Student: A phenylalanine on a loop stands out at this site on the target, an aminoglycoside phosphotransferase domain-containing protein from Aspergillus.

The target sequence is MEYVEAESFNKYWDRVSEPEQQNVLRQLRNYVSQMRSIKGEFIGGVDSSPCRDGIFDAVWDNYGAGSYGPYASEALFTEGIVQVLRDRVPPNLPEESSDLDSVFFTNEYVLYQTVRELKKMNHSIVFTHGDLHCGNMLVRSDGTVVIVDWGQAGYWPDYWEFYRAMFQVPWRPSWDRMIEKFIPPSYVEYEIIKKVFSYVFN

The starting minibinder, 71 residues long, is GLSPLARSLLRDIRETAKDLSPADQEAIVEALSSKVLKIDQYAGNPKKVAEYREYVLFKAKLKVARVKKAQ

Co-folded model of the target and the binder:
Amino acid sequence: MEYVEAESFNKYWDRVSEPEQQNVLRQLRNYVSQMRSIKGEFIGGVDSSPCRDGIFDAVWDNYGAGSYGPYASEALFTEGIVQVLRDRVPPNLPEESSDLDSVFFTNEYVLYQTVRELKKMNHSIVFTHGDLHCGNMLVRSDGTVVIVDWGQAGYWPDYWEFYRAMFQVPWRPSWDRMIEKFIPPSYVEYEIIKKVFSYVFN
Amino acid sequence: GLSPLARSLLRDIRETAKDLSPADQEAIVEALSSKVLKIDQYAGNPKKVAEYREYVLFKAKLKVARVKKAQ
């Protein structure tokens, strides 16, 4: 009995009734809550490895040997995001700072200032799966939810789980609304990191 | 009335906020109204217009996100 039959979230969800759907959501909420109760002392992989996920992967193939993290605090992690931007998108700031309107609306300058607001929101560092989607959430025949593929797990600011799940290509219609049912939302943080991603990968 | 550039930007702000209540949509429009009017300073420079639009729409997305957080 080491192997138990399980199917993807999508297949189970689409064939069962609302009470069984609610039971799946309850289990997912409990898993996410349990993970978030595990506090980290650093931001990075569970083995203190560098950040290799999301925007950090974009600069990894420049042959930097783990140049982003681990970070000892959210403040350092936030400056790490600024460093990713500097490494991929050279600053395009005016040499003269007397024209605040010109400086204010350059995309790079606004983005640096906005990213730095993340550390003012006082996020906890928590154990994070980092890859939650329909393919990694299996349901056994008895209705038990099993979360698989922990290869991106680590310690991250508490907005990271929401951002990563929301940033996925939609696995089903209204995937964003589904994520909101079991991951506490971090809407402002998501918009900020999504904007960083668009600059790094554009 | 508003210039074509300002009217277009305002339309896109309303689209960004479309899932919020009508009262919240109007509060965001009002909060960004001075920025909407400033787009005309860049008329004749398509690159500056595009950059300014992107900036204002990013501000709109942040305001929408803050409203959703408060709910």

How does the binder meet that ring?

Tutor: The ring is target Phe105, and binder Tyr42 from helix 2 gathers around it with Lys48, Tyr52 and Tyr55 from helix 3. The rest of helix 3 runs across the target's helices, reaching Tyr187 and Val188. These structures, and each mutation's effect on binding, are computed rather than measured. Every variant is compared with its parent, the best design so far.

Student: What do K48I, Y55I and K68Y do together?

Tutor: They are predicted to destabilize the complex greatly. In the parent, binder Lys48 and Tyr55 rest against target Phe105, Tyr55 also meets target Val110, and binder Lys68 lies on target Tyr187. The variant has no reliable placement, so its contacts are unknown. Isoleucine may be a poor substitute for the broad ring at 55, but the three effects cannot be separated.

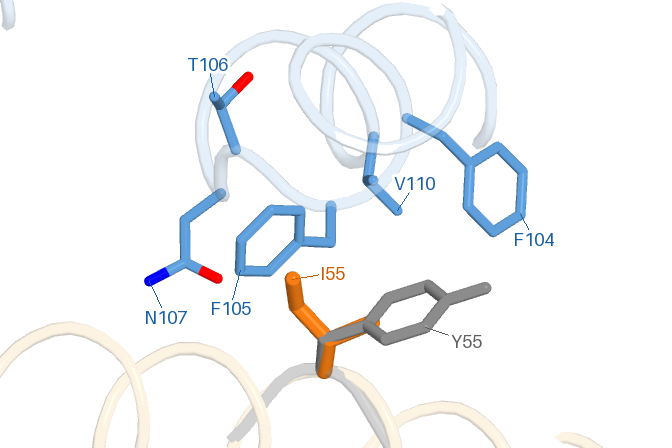
Y55I is overlaid on the parent's pose near target Phe105 and Val110, with the old side chain gray, the new one orange and target residues blue. Dashes in these pictures mark polar contacts in a single prediction; the discussion ignores those that don't recur across predictions.

Student: How about L5D, Y55M and F58H?

Tutor: This variant is predicted to bind worse, and its position is uncertain. Binder Leu5, in helix 1, has no consistent contact with the target, whereas Phe58 in helix 3 lies against target Thr114 and Lys195. Histidine is smaller and more polar, and methionine removes the ring at 55, so poorer packing is plausible.

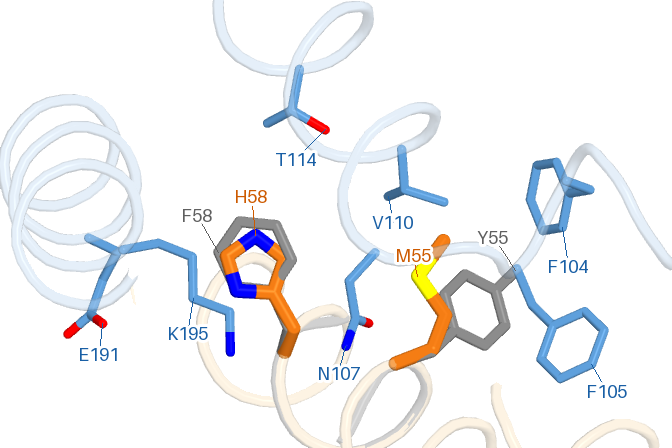
F58H and Y55M are overlaid on the parent's pose near target Phe105, Val110, Thr114 and Lys195.

Student: And K35D with F58L?

Tutor: A much weaker binder is expected, with no dependable bound structure. Binder Lys35, in helix 2, makes no steady target contact, which casts suspicion on position 58. Leucine stays hydrophobic but lacks phenylalanine's flat face. The charge reversal at 35 could still matter indirectly.

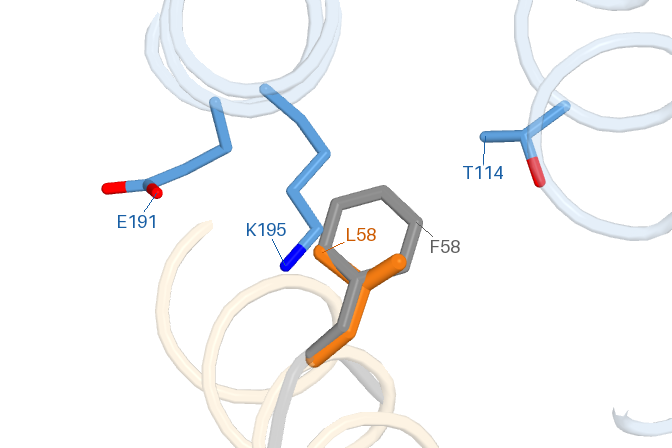
F58L is superimposed on the parent's pose beside target Thr114, Glu191 and Lys195.

Student: What happens with K48F and A65I?

Tutor: The pair is predicted to destabilize the complex. Phenylalanine at 48 could in principle stack on target Phe105, but no trustworthy arrangement emerges. Binder Ala65 nestles against target Tyr187 and Val188, where a branched isoleucine may be too bulky.

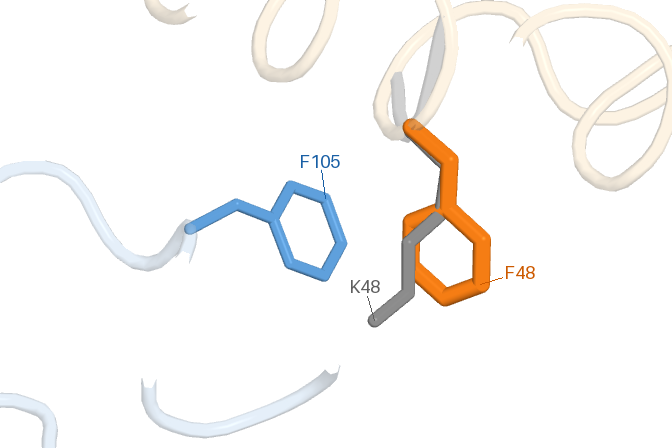
K48F is overlaid on the parent's pose next to target Phe105.

Student: What about E54Y, Y55I and R66L?

Tutor: Predicted binding is far worse. In the parent, binder Glu54 hydrogen-bonds to target Asn107 and forms a salt bridge with target Lys195, while binder Arg66 pairs with target Glu117. Neutral replacements cannot keep those charge pairs, and the ring at 55 goes too. Any of these losses might explain why the variant cannot be placed reliably.

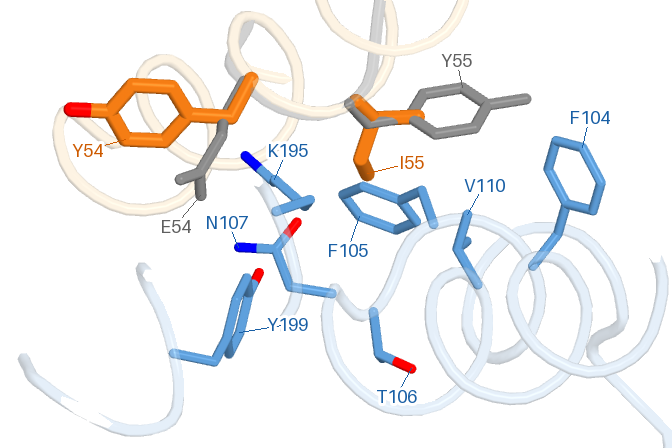
E54Y and Y55I are set on the parent's pose near target Phe105, Asn107, Val110 and Lys195.

Student: How does Y55A fare with F58L?

Tutor: It is expected to be a far weaker binder. Alanine leaves only a methyl group where tyrosine covers target Phe105 and Val110, and leucine shrinks the side chain facing target Thr114. The bound geometry is unresolved, but the middle of the interface probably loses packing.

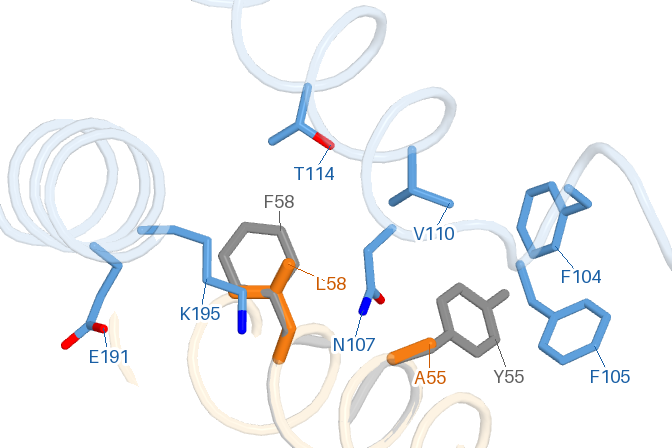
Y55A and F58L are overlaid on the parent's pose near target Phe105, Val110, Thr114 and Lys195.

Student: What comes of Y42V and K69A?

Tutor: They are predicted to stabilize the complex greatly, and this variant becomes the parent. Binder Tyr42 leans on target Phe105, whereas the new valine meets target Val103. A compact hydrophobic side chain may let helix 2 fit this loop better. Binder position 69 only grazes target Tyr187 before and after, so the contacts point to 42, although neither mutation is tested alone.

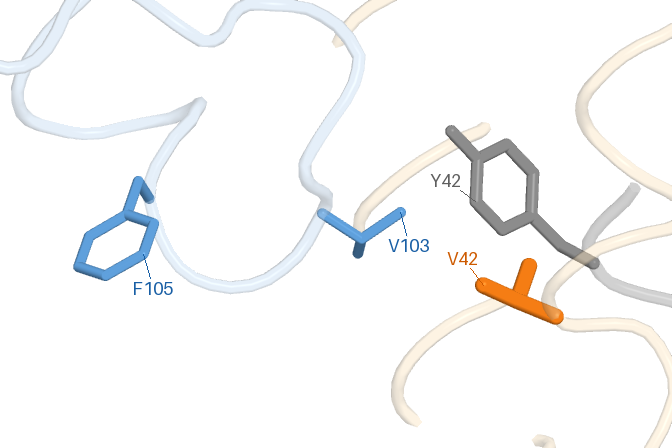
Y42V is shown with target Val103 and Phe105.

Student: From that parent, what do F58L and L62M do?

Tutor: The variant is predicted to bind much worse and has no clear docking position. In this parent, binder Phe58 contacts target Leu111 as well as Thr114 and Lys195. Binder Leu62, a helical turn away, only brushes target Thr114, Val188, Glu191 and Ile192. Flexible methionine apparently cannot make up for the missing ring, and may carry its own cost.

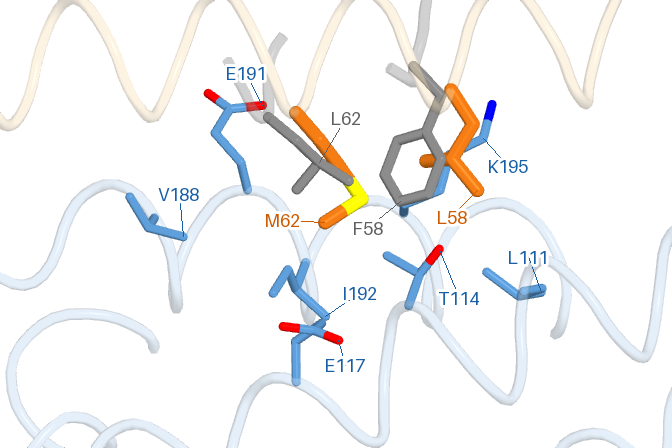
F58L and L62M are shown among target Leu111, Thr114, Val188, Ile192 and Lys195.

Student: And E51D, K61Q and R66K?

Tutor: This is expected to be a stronger binder, and all three helix 3 mutations carry forward. Binder Asp51 keeps a backbone hydrogen bond with target Asn107, and binder Lys66 stays against target Val188. Binder Gln61 lightly touches target Glu191, as the lysine does, and now Lys195 too. Elsewhere, binder Glu54 gains packing against target Tyr199. Removing a positive charge near a target lysine may help, but no single mutation can take the credit.

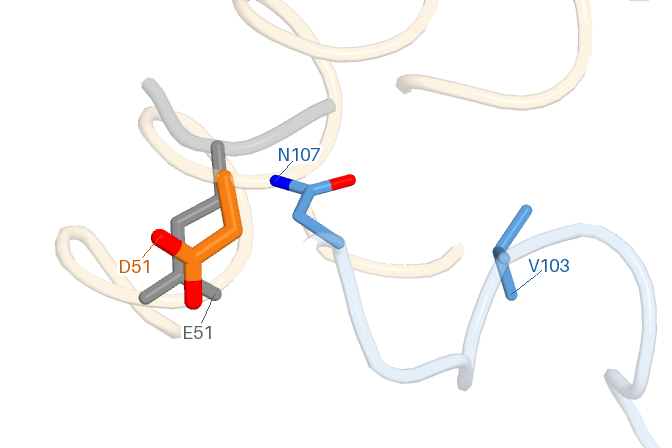
E51D is shown with target Val103 and Asn107.

Student: What follows from K48L and Q61K?

Tutor: A large destabilization is predicted. Binder position 48 only skims target Phe104 with either side chain. The restored Lys61 lies against target Glu191 but also comes close to target Lys194, which suggests repulsion. Binder Tyr52 loses its packing on target Phe105, and binder Glu54 shifts its packing from target Tyr199 to Lys195. Either mutation could contribute to that rearrangement.

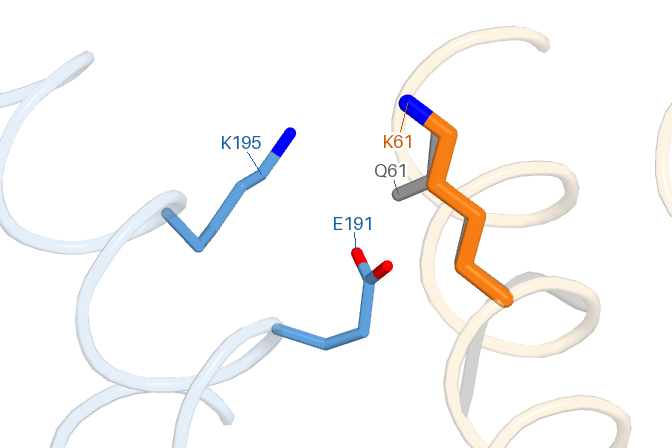
Q61K is shown with target Glu191 and Lys195.

Student: How do Y52F, E54L and F58L turn out?

Tutor: They are predicted to make binding far worse, leaving the placement uncertain. The parent's Glu54 forms a salt bridge with target Lys195 and a hydrogen bond with target Tyr199, and a leucine side chain can make neither. Binder Tyr52, against target Val103 and Phe105, loses only its hydroxyl, while position 58 again loses its ring.

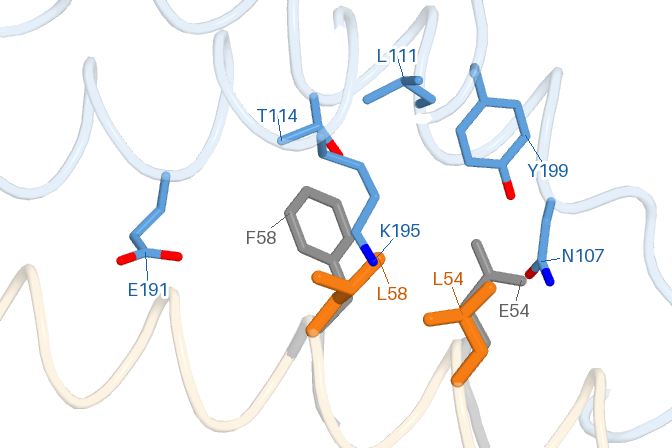
F58L and E54L are overlaid on the parent's pose near target Leu111, Thr114, Lys195 and Tyr199.

Student: What about E54V with K68F?

Tutor: The expectation is a much weaker binder. Valine removes the carboxylate that engages target Lys195 and Tyr199, a likely cost even with binder Phe58 intact. Phenylalanine might seem a good partner for target Tyr187, where binder Lys68 rests, but there is no credible structure to support that pairing.

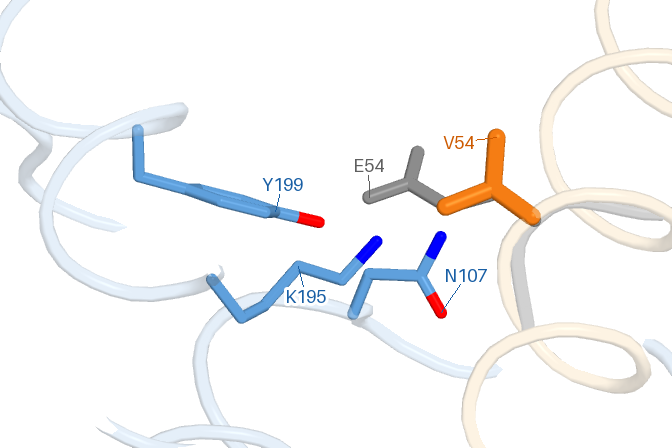
E54V is superimposed on the parent's pose beside target Asn107, Lys195 and Tyr199.

Student: And V42T with F58I?

Tutor: These are predicted to destabilize the complex severely, with no settled binding mode. The parent's Val42 sits against target Val103 and Phe104, and threonine, though similar in shape, would bring a hydroxyl to that nonpolar patch. Isoleucine at 58, like leucine, probably cannot fill the space of the ring.

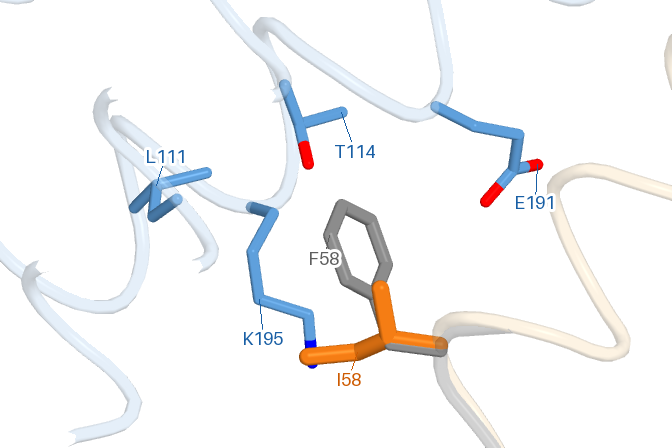
F58I is set on the parent's pose near target Leu111, Thr114 and Lys195.

Student: What do K48Y and K68E give?

Tutor: They give a variant predicted to bind far worse. Binder Lys68 can lay its long hydrocarbon stem on target Tyr187, whereas glutamate is shorter and oppositely charged. Tyrosine adds bulk where binder Lys48 just reaches target Phe104. Without a reliable structure, these modest contacts don't explain so large an effect.

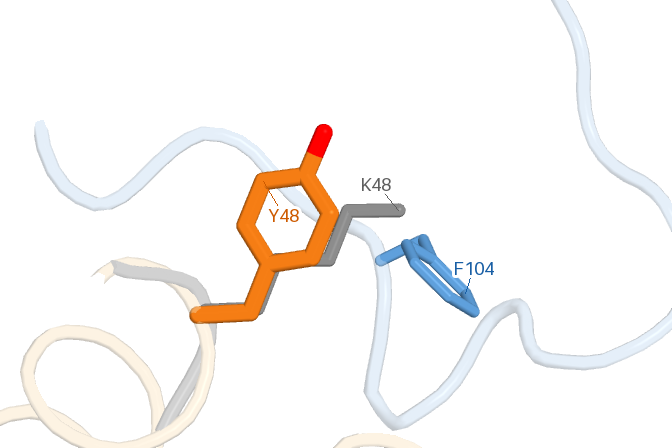
K48Y is overlaid on the parent's pose next to target Phe104.

Student: How about Y52F, A65V and K66Q?

Tutor: Much weaker binding is expected, and the new contacts are uncertain. Binder Ala65 and Lys66 both meet target Val188, with the alanine also against target Tyr187. Valine may crowd that spot, as suspected for isoleucine. Losing the hydroxyl at 52 or the charge at 66 could matter as well.

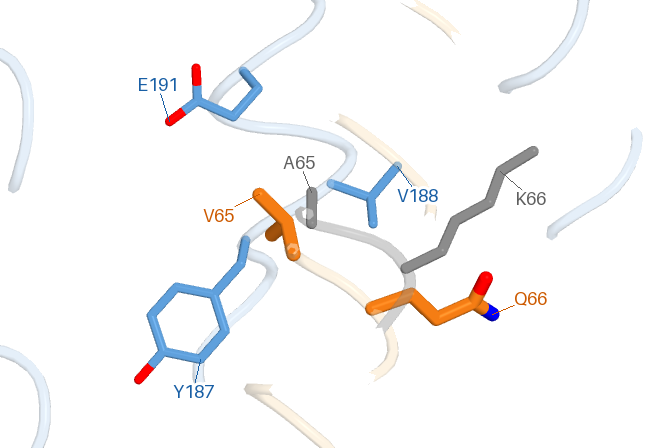
A65V and K66Q are shown with target Tyr187, Val188 and Glu191.

Student: What happens with Q41N, D51S and E54G?

Tutor: The complex is predicted to be far less stable, with no well-defined arrangement. Binder Gln41, in helix 2, hardly reaches target Val103, and the backbone hydrogen bond between binder Asp51 and target Asn107 might survive with serine. Glycine is the likelier problem, since it removes the side chain holding target Lys195 and Tyr199 and tends to loosen helices.

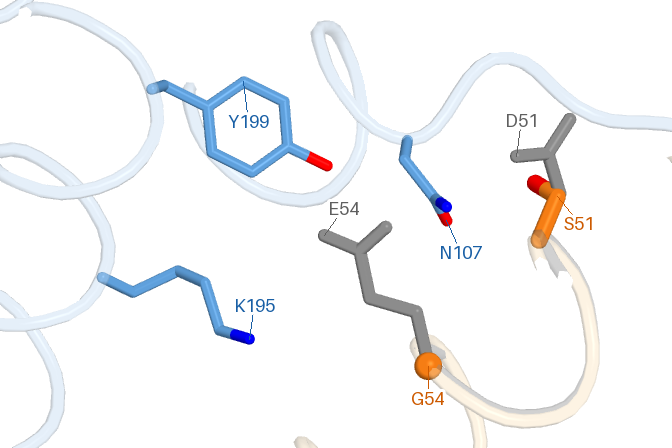
D51S and E54G are overlaid on the parent's pose near target Asn107, Lys195 and Tyr199.

Student: And K38E, D51A and F58H?

Tutor: This combination is predicted to bind much worse and cannot be positioned with confidence. Binder Lys38, in helix 2, makes only glancing contact with target Val103, and alanine at 51 removes a charge near target Asn107. Histidine keeps a ring at 58, but one perhaps too polar for the surface around target Leu111.

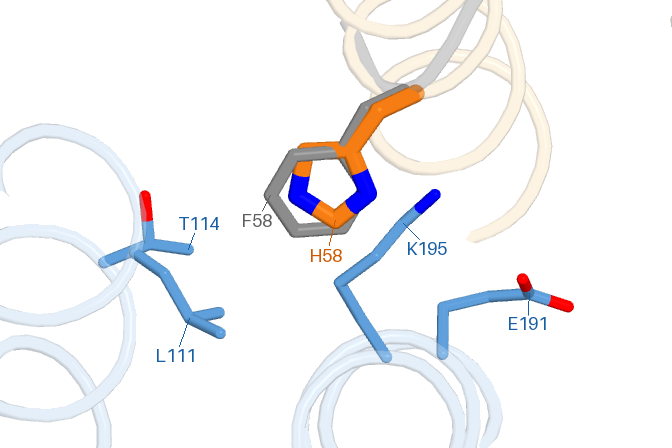
F58H is superimposed on the parent's pose beside target Leu111, Thr114 and Lys195.

Student: What about D51T with E54Y?

Tutor: A far weaker binder is expected, again with unresolved geometry. Tyrosine can form hydrogen bonds, but it is bulky and cannot replace glutamate's salt bridge to target Lys195. Threonine branches close to the backbone and might disturb the bond to target Asn107.

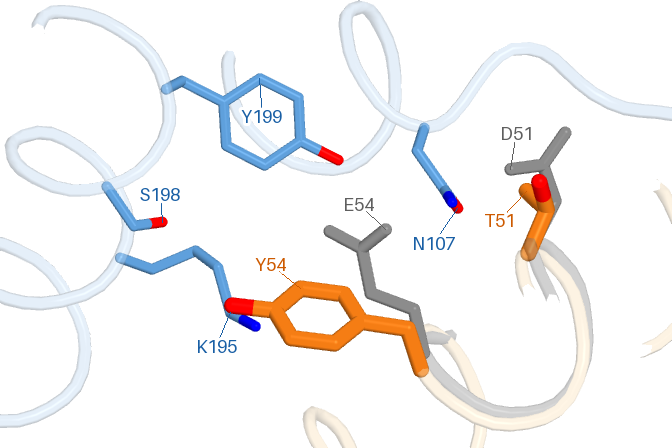
E54Y and D51T are set on the parent's pose near target Asn107, Lys195 and Tyr199.

Student: Which design comes out best overall?

Tutor: The one carrying Y42V, E51D, K61Q, R66K and K69A. It is predicted to bind far better than the starting design, and its interface is modelled with confidence.

Its sequence is GLSPLARSLLRDIRETAKDLSPADQEAIVEALSSKVLKIDQVAGNPKKVADYREYVLFKAQLKVAKVKAAQ

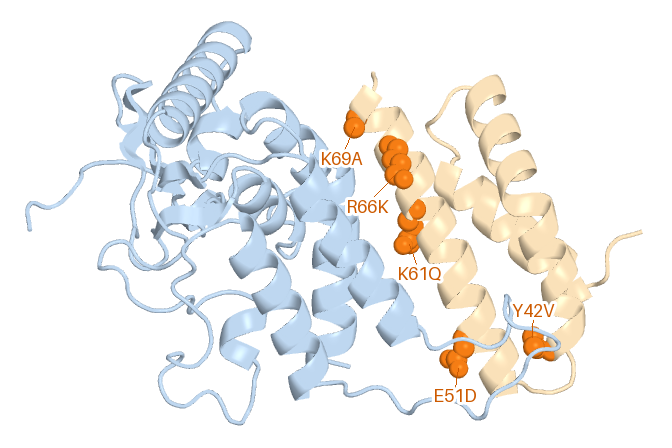
The whole final complex is shown with the target pale blue, the binder pale orange and the side chains that differ from the start as orange spheres.

Student: So what does this target want from a binder?

Tutor: The predictions favor hydrophobic cover for the target loop from Val103 to Phe105, supplied by a compact valine at binder position 42 and tyrosines at 52 and 55, the last also reaching target Val110. They favor phenylalanine at 58 against target Leu111, Thr114 and Lys195, glutamate at 54 to engage target Lys195 and Tyr199, and aspartate at 51 with its backbone hydrogen bond to target Asn107. Farther along, the binder's small Ala65 and long Lys66 and Lys68 suit the patch formed by target Tyr187 and Val188, and neutral glutamine at 61 may avoid repulsion from target Lys194.

The predictions disfavor every variant that replaces binder Lys48, Tyr52, Glu54, Tyr55, Phe58 or Lys68, or enlarges Ala65. Those mutations always come with others, so each preference is an inference. The most repeated warnings are against giving up the rings at 55 and 58 or the negative charge at 54.